# Nanobody substitutions against a VapC family toxin

The target is a bacterial VapC family toxin from a type II toxin-antitoxin system.

Target sequence: MRYLLDTHTLLWWIDGQPLSEEANKVLEDFGNDVLVSVVSRWEISIKESKGRLQPPSDLPELIADSGFDVLPVRWAHARRISELPPHHLDPFDRMLVAQAMEESCVILSRDPHLGAYDVDVVRA

Starting nanobody sequence: QLQLVESGGGLVQAGGSLRLSCTASGSTAMAGWFRQGPGKEREFVAVIIQMIGRTYYVDSVKGRFTISRDNAKNTLYLQMNSLKSEDTAVYYCAAKRQYDPTEMYWGKGTRVTVSS

Co-folded model of the target and the binder:
Amino acid sequence: MRYLLDTHTLLWWIDGQPLSEEANKVLEDFGNDVLVSVVSRWEISIKESKGRLQPPSDLPELIADSGFDVLPVRWAHARRISELPPHHLDPFDRMLVAQAMEESCVILSRDPHLGAYDVDVVRA
Amino acid sequence: QLQLVESGGGLVQAGGSLRLSCTASGSTAMAGWFRQGPGKEREFVAVIIQMIGRTYYVDSVKGRFTISRDNAKNTLYLQMNSLKSEDTAVYYCAAKRQYDPTEMYWGKGTRVTVSS
């Protein structure tokens, strides 16, 4: 099964924060493909530049050590955004939803607003 | 190609302890142990993600087994305490490669037999 982490779930994972039992079962299973979007890296960079977040300097190594794969933004992902219902304005979340649809991913997240979209969500 | 070599299996009495080792030929990401008992499917036992210090265990071994890793030796360990006859299995080391995480690599296995 393919899973896509939202930005907060990635940061909680890296920081060693406890996740839900369901999320742990997903992440412990070697048979799952766990993806981190470049969009999450972009969101982190914006928050860092504003002084609202200090990511660890070894973030790429932590992602790699976790066995996560990096998902780039593709033309089809960007195009899909125009088809999303206007449920909320966060462009980073909208891109993650579009990517999850195009790549057939289940999203790991605690954000209740994702339930308004036609995507599968596992509560992190 | 990542190669994984297990050692440390053997015959042990119920209630005893055994330590398995797995040496990797290169750097690993997610690494862990699986086991296959007689007539059973292979099952997950434990996994470690070293840099963030996360470990996970199947419920049946929690509190009895401890997974650990020595990065300097490229070696993964499974300390097995309070062994039960149900722990009798061939134990396999498994790992994902850091820059190719879509493929799992497996050792050939080491046999553990727990006698009553």

All structures and outcomes below are model predictions, and none has been tested experimentally.

## The target helix carrying Glu61 and Asp65

Round 1 is Gln98→Lys in the binder's CDR3 (numbering is sequential along each chain). The glutamine rests against target Ala64. Per the model, the substitution probably enhances recognition of the target. Lys98 keeps that contact, reaches target Asp65 and forms a salt bridge with target Glu61, so a positive charge seems to suit this acidic helix. It is carried forward.

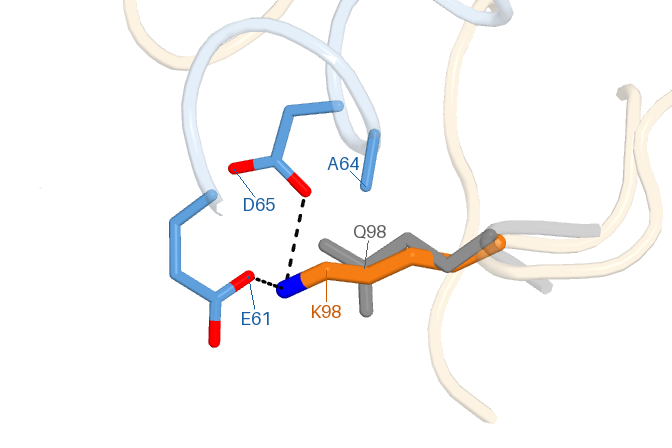
Gln98→Lys beside target Glu61, Ala64 and Asp65, with the old side chain gray, the new one orange and target residues blue. Throughout, dashed lines are the polar contacts of just the one model drawn; the text goes by what most predictions agree on, which may be fewer bonds.

Round 2 is Met51→Ala in CDR2, where the methionine lies across target Glu61, Leu62 and Asp65. With this substitution, the running best is predicted to be outperformed as a binder. Ala51 touches target Asp65 and Ser66, with a main-chain hydrogen bond to the former. The smaller residue may let the loop settle against the helix end. Ala51 is kept.

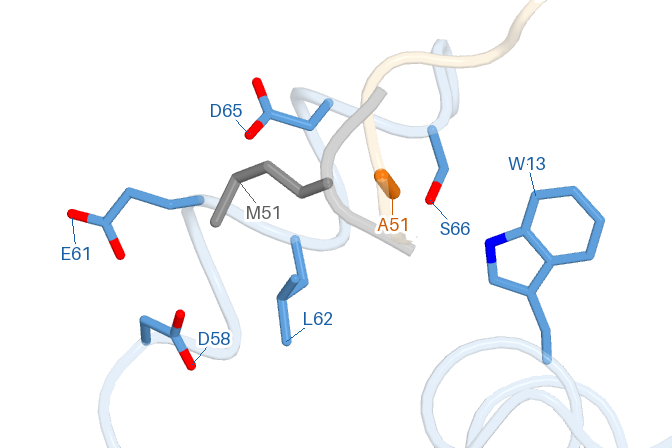
Met51→Ala with target Glu61, Leu62, Asp65 and Ser66.

## The target's Phe30 loop

Round 3 is Lys96→Met in CDR3. The lysine leans on target Phe30 and hydrogen-bonds to the backbone of target Phe30 and Asn32. What follows for predicted binding is severe impairment. The variant cannot be placed reliably on the target, plausibly because methionine has no amino group to donate those bonds. Lys96 stays.

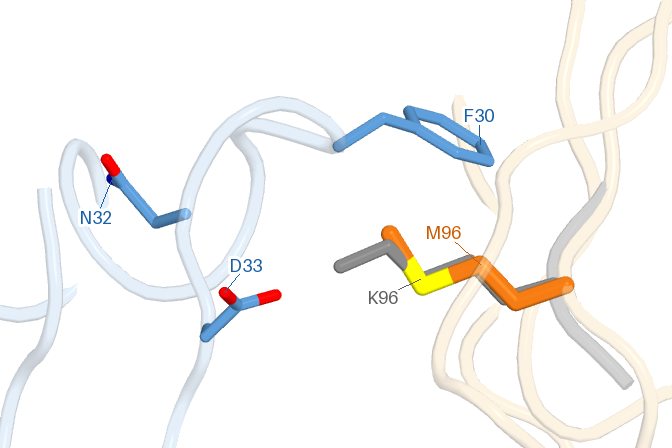
Lys96→Met laid onto the earlier design's pose, near target Phe30, Asn32 and Asp33.

Round 4 is Gly32→Arg, just after CDR1, where the glycine only grazes target Phe30. According to the model, recognition probably suffers greatly. No dependable bound structure emerges, though a long, charged side chain may crowd the space that the target ring needs. Gly32 stays.

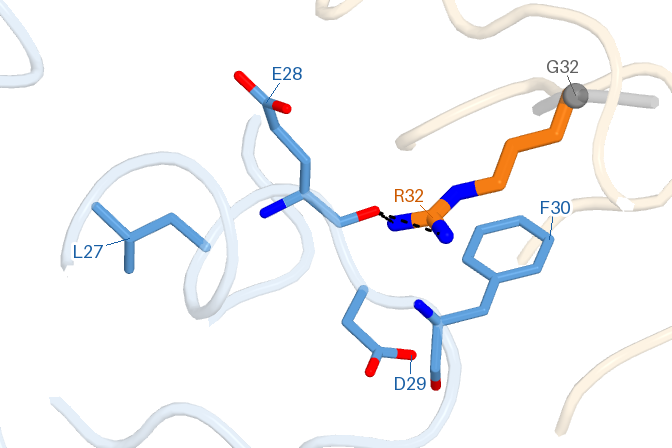
Gly32→Arg with target Leu27, Glu28, Asp29 and Phe30.

## From target Asp65 to Asp69

Round 5 is Ala29→Thr in CDR1, where the alanine sits against target Asp65. If this goes ahead, the running best is expected to remain by far the better binder. Thr29 touches target Gly67 instead, suggesting that a branched side chain does not fit where the methyl group did. Ala29 is retained.

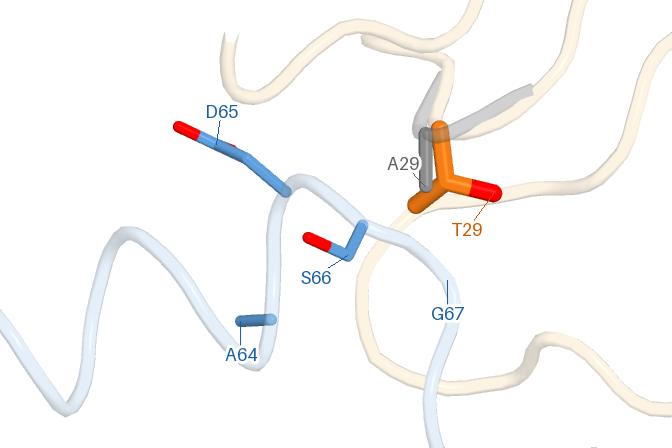
Ala29→Thr beside target Ala64 through Gly67.

Round 6 is Gln50→Gly in CDR2. The glutamine contacts target Asp65, and their backbones share a hydrogen bond. The computed consequence for binding is a large enhancement. Gly50 preserves that bond, while binder Ala51 loses its own. Binder Arg54 gains a hydrogen bond to the backbone of target Trp12, and binder Met30 and Lys98 regain contact with target Glu28 and Asp65, respectively. Glycine's flexibility may allow better overall seating. Gly50 joins the running best.

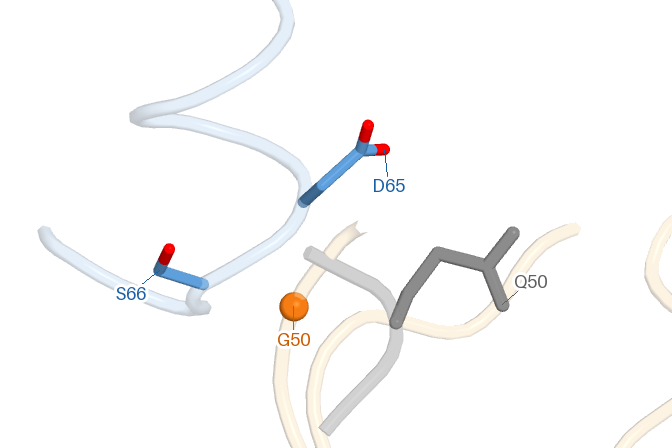
Gln50→Gly with target Asp65 and Ser66.

Round 7 is Pro101→Asp in CDR3, where the proline covers target Gly67 and Asp69. Per the model, this probably impairs recognition. Asp101 makes only marginal contact with target Asp69. Lost ring packing and repulsion between the carboxylates are both plausible causes, and Pro101 stays.

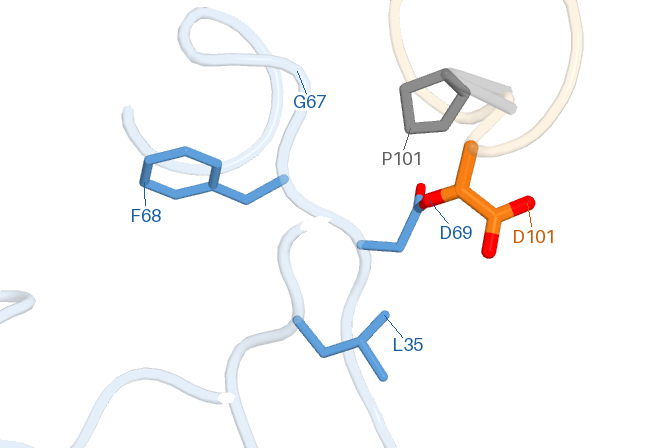
Pro101→Asp near target Gly67, Phe68 and Asp69.

## The binder's CDR2 and the strand leading into it

Round 8 is Val47→Leu at the base of CDR2, where the valine meets target Glu28 and Phe30. If leucine goes in, the running best is predicted to be much the better binder. Leu47 touches the same pair, but binder Met30 loses target Glu28. Extra bulk may displace that neighbor, although the contacts hardly explain so large an effect. Val47 is retained.

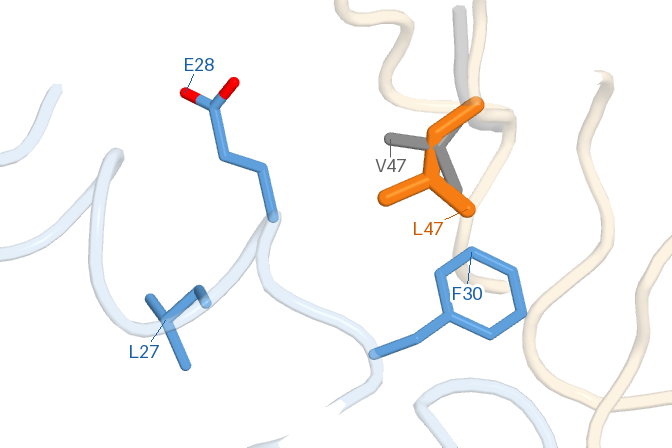
Val47→Leu with target Leu27, Glu28 and Phe30.

Round 9 changes the binder by Gly50→Arg, at a residue that holds target Asp65 through the backbone alone. What follows for modelled binding is impairment. Arg50 adds packing and a salt bridge with that aspartate, yet binder Arg54 loses its bond to target Trp12 and binder Lys98 stops packing against target Asp65. Restoring a side chain seems to undo part of the seating that glycine allows. Gly50 stays.

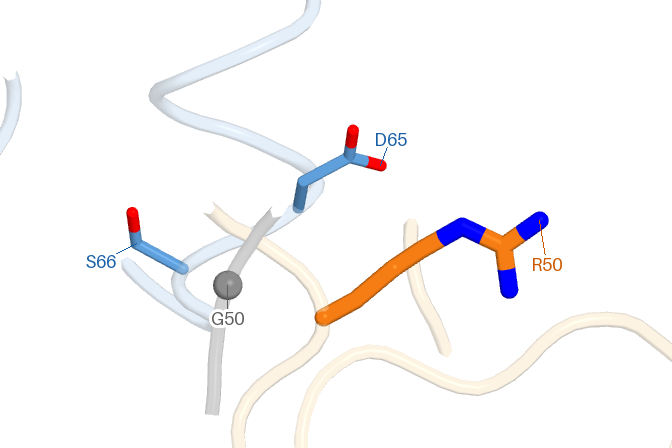
Gly50→Arg beside target Asp65 and Ser66.

Round 10 is Arg54→Phe in CDR2. The arginine hydrogen-bonds to the backbone of target Trp12, Trp13 and Gln17, and lies along target Trp13 and Gly16. The model indicates that recognition probably weakens. Phe54 contacts target Trp13 and Asn24, but aromatic packing apparently cannot replace the bonds at this helix end. Arg54 is retained.

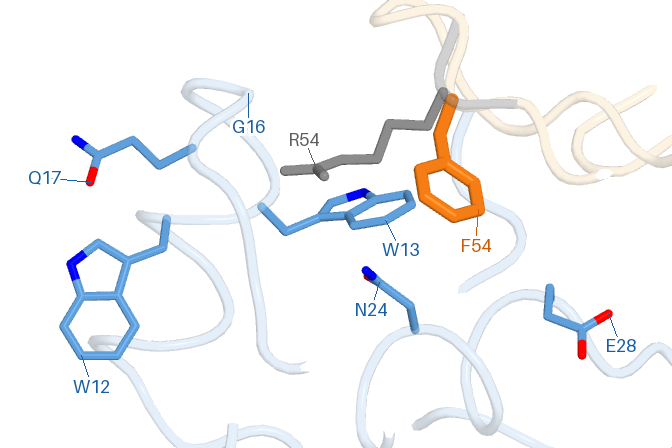
Arg54→Phe with target Trp12, Trp13, Gly16, Gln17 and Asn24.

## Binder positions around target Phe30 and Asp65

Round 11 is Ala94→Trp at the base of CDR3, where the alanine just brushes target Phe30. Should this go ahead, the running best is expected to bind far better than the variant. Trp94 presses on that ring, but binder Val47 loses it, and binder Lys98 loses its packing with target Asp65. The indole probably intrudes on an existing fit. Ala94 stays.

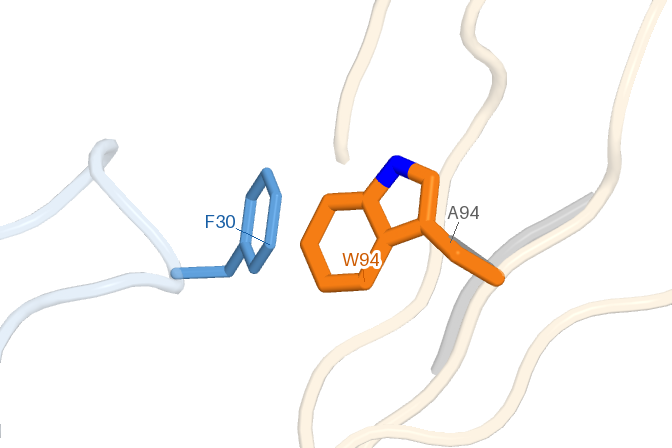
Ala94→Trp beside target Phe30.

Round 12 is Ala29→Tyr, again replacing the CDR1 methyl group that meets target Asp65. The predicted result is a severe loss of binding. The model finds no trustworthy arrangement for the complex, so crowding by the ring is only an inference, though it agrees with the threonine result. Tyrosine is not kept.

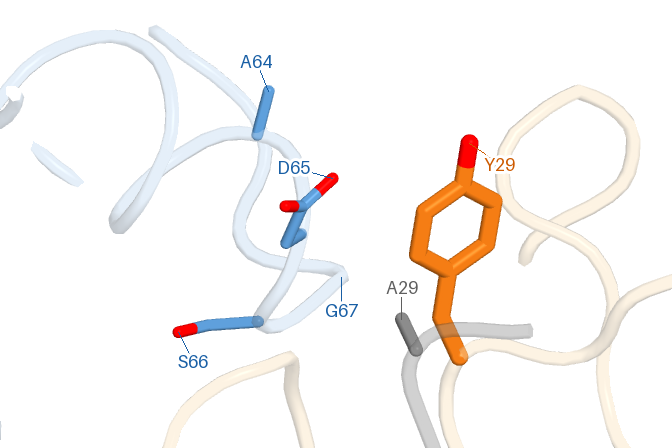
Ala29→Tyr with target Ala64 through Gly67.

Round 13 is Ala29→Leu, at the same contact with target Asp65. Per the model, this probably impairs recognition greatly. Leu29 touches target Asp65 and Gly67, and contacts shift elsewhere: the backbone bond to target Asp65 passes from binder Gly50 to Ala51, and binder Ile49 loses target Ser66. Threonine, tyrosine and leucine differ chemically but are all larger than alanine, which points to a size limit. Ala29 stays.

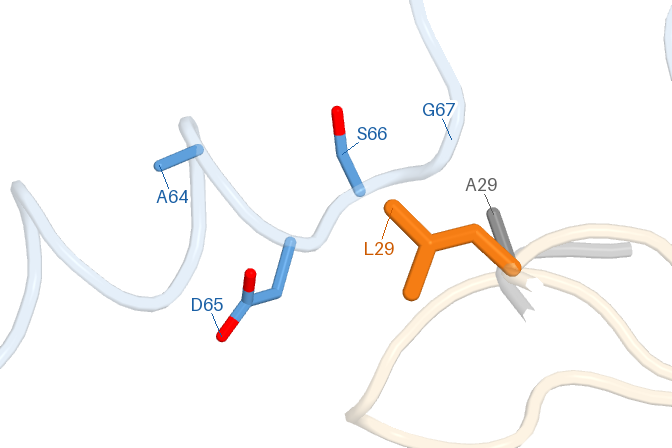
Ala29→Leu near target Asp65, Ser66 and Gly67.

Round 14 is Ile49→Pro in CDR2, where the isoleucine spans target Trp13 and Ser66. If proline goes in, the running best is predicted to be the better binder by a wide margin. The variant's placement on the target is uncertain. Proline shortens the hydrophobic reach and may distort the backbone next to binder Gly50. Ile49 is retained.

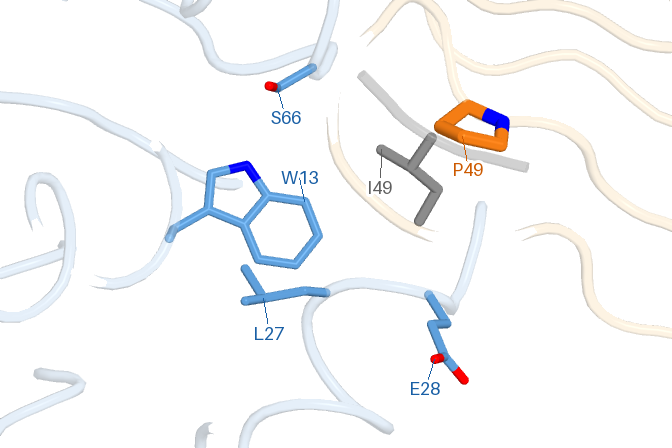
Ile49→Pro with target Trp13, Leu27, Glu28 and Ser66.

Round 15 repeats Gly32→Arg, now with Gly50 in the binder. Gly32 still lies at the very edge of contact with target Phe30. What follows for computed binding is severe impairment. Again no reliable complex is found, suggesting that the altered CDR2 makes no room for arginine here. Gly32 stays.

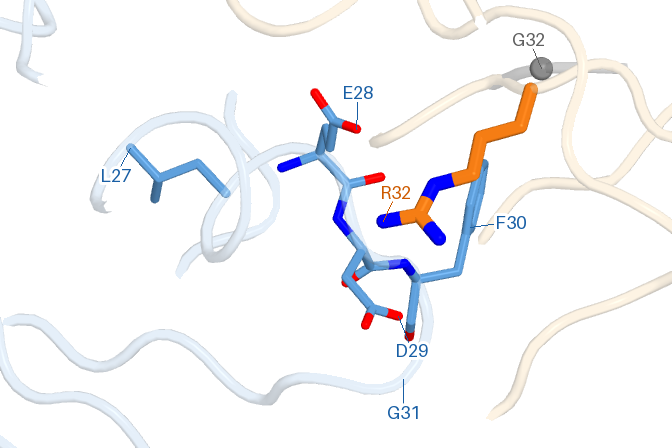
Gly32→Arg laid onto the earlier design's pose, near target Leu27 through Gly31.

Round 16 is Ala31→Tyr at the end of CDR1, where the alanine scarcely reaches target Phe30. Per the model, this probably leaves recognition about the same. Tyr31 makes equally little contact and may point away from the target. Binder Ala29 and Met30 lose their contacts with target Asp65 and Glu28, respectively, at no evident cost. The substitution is not carried forward.

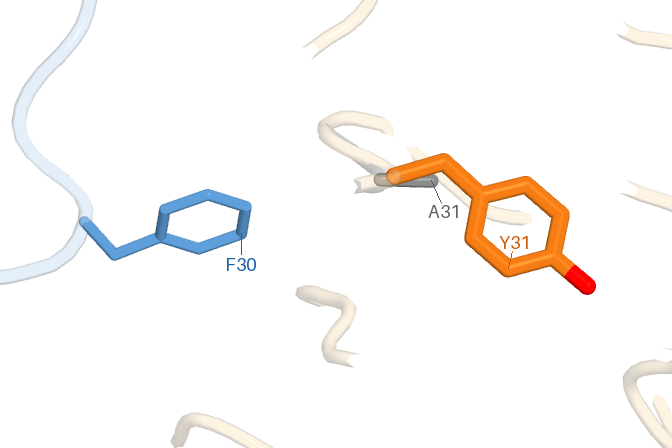
Ala31→Tyr beside target Phe30.

## The interface as a whole

The best design overall combines Gln50→Gly, Met51→Ala and Gln98→Lys. It is predicted to bind far better than the starting nanobody, and its interface is modelled with confidence.

Final sequence: QLQLVESGGGLVQAGGSLRLSCTASGSTAMAGWFRQGPGKEREFVAVIIGAIGRTYYVDSVKGRFTISRDNAKNTLYLQMNSLKSEDTAVYYCAAKRKYDPTEMYWGKGTRVTVSS

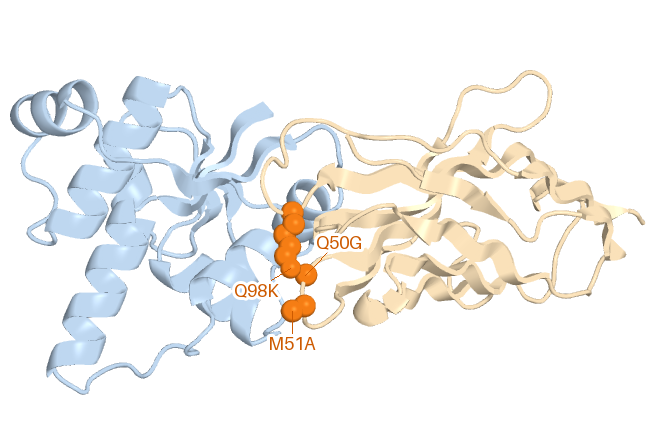
The final complex, with the target pale blue, the binder pale orange and side chains that differ from the start as orange spheres.

Along the target's acidic helix, the predictions favor a positive side chain at binder position 98, where lysine ends up pairing with both target Glu61 and Asp65. Nearby they favor small binder residues: Ala29, Ala51 and Gly50, whose backbone bonds to target Asp65.

Around target Phe30, they favor keeping the binder's hydrophobic lining of Met30, Phe34, Val47 and Met104, with Gly32 and Ala94 leaving room. Binder Arg54 and Lys96 supply long hydrogen-bond donors for the target backbone, while binder Ile49 and Pro101 provide nonpolar packing.

The predictions disfavor extra bulk at binder positions 29, 32, 47 and 94, nonpolar replacements at 54 and 96, proline at 49 and an acid at 101. Even arginine at 50, with its added salt bridge, falls behind glycine: on this target, a new contact seems to help only when the surrounding fit survives.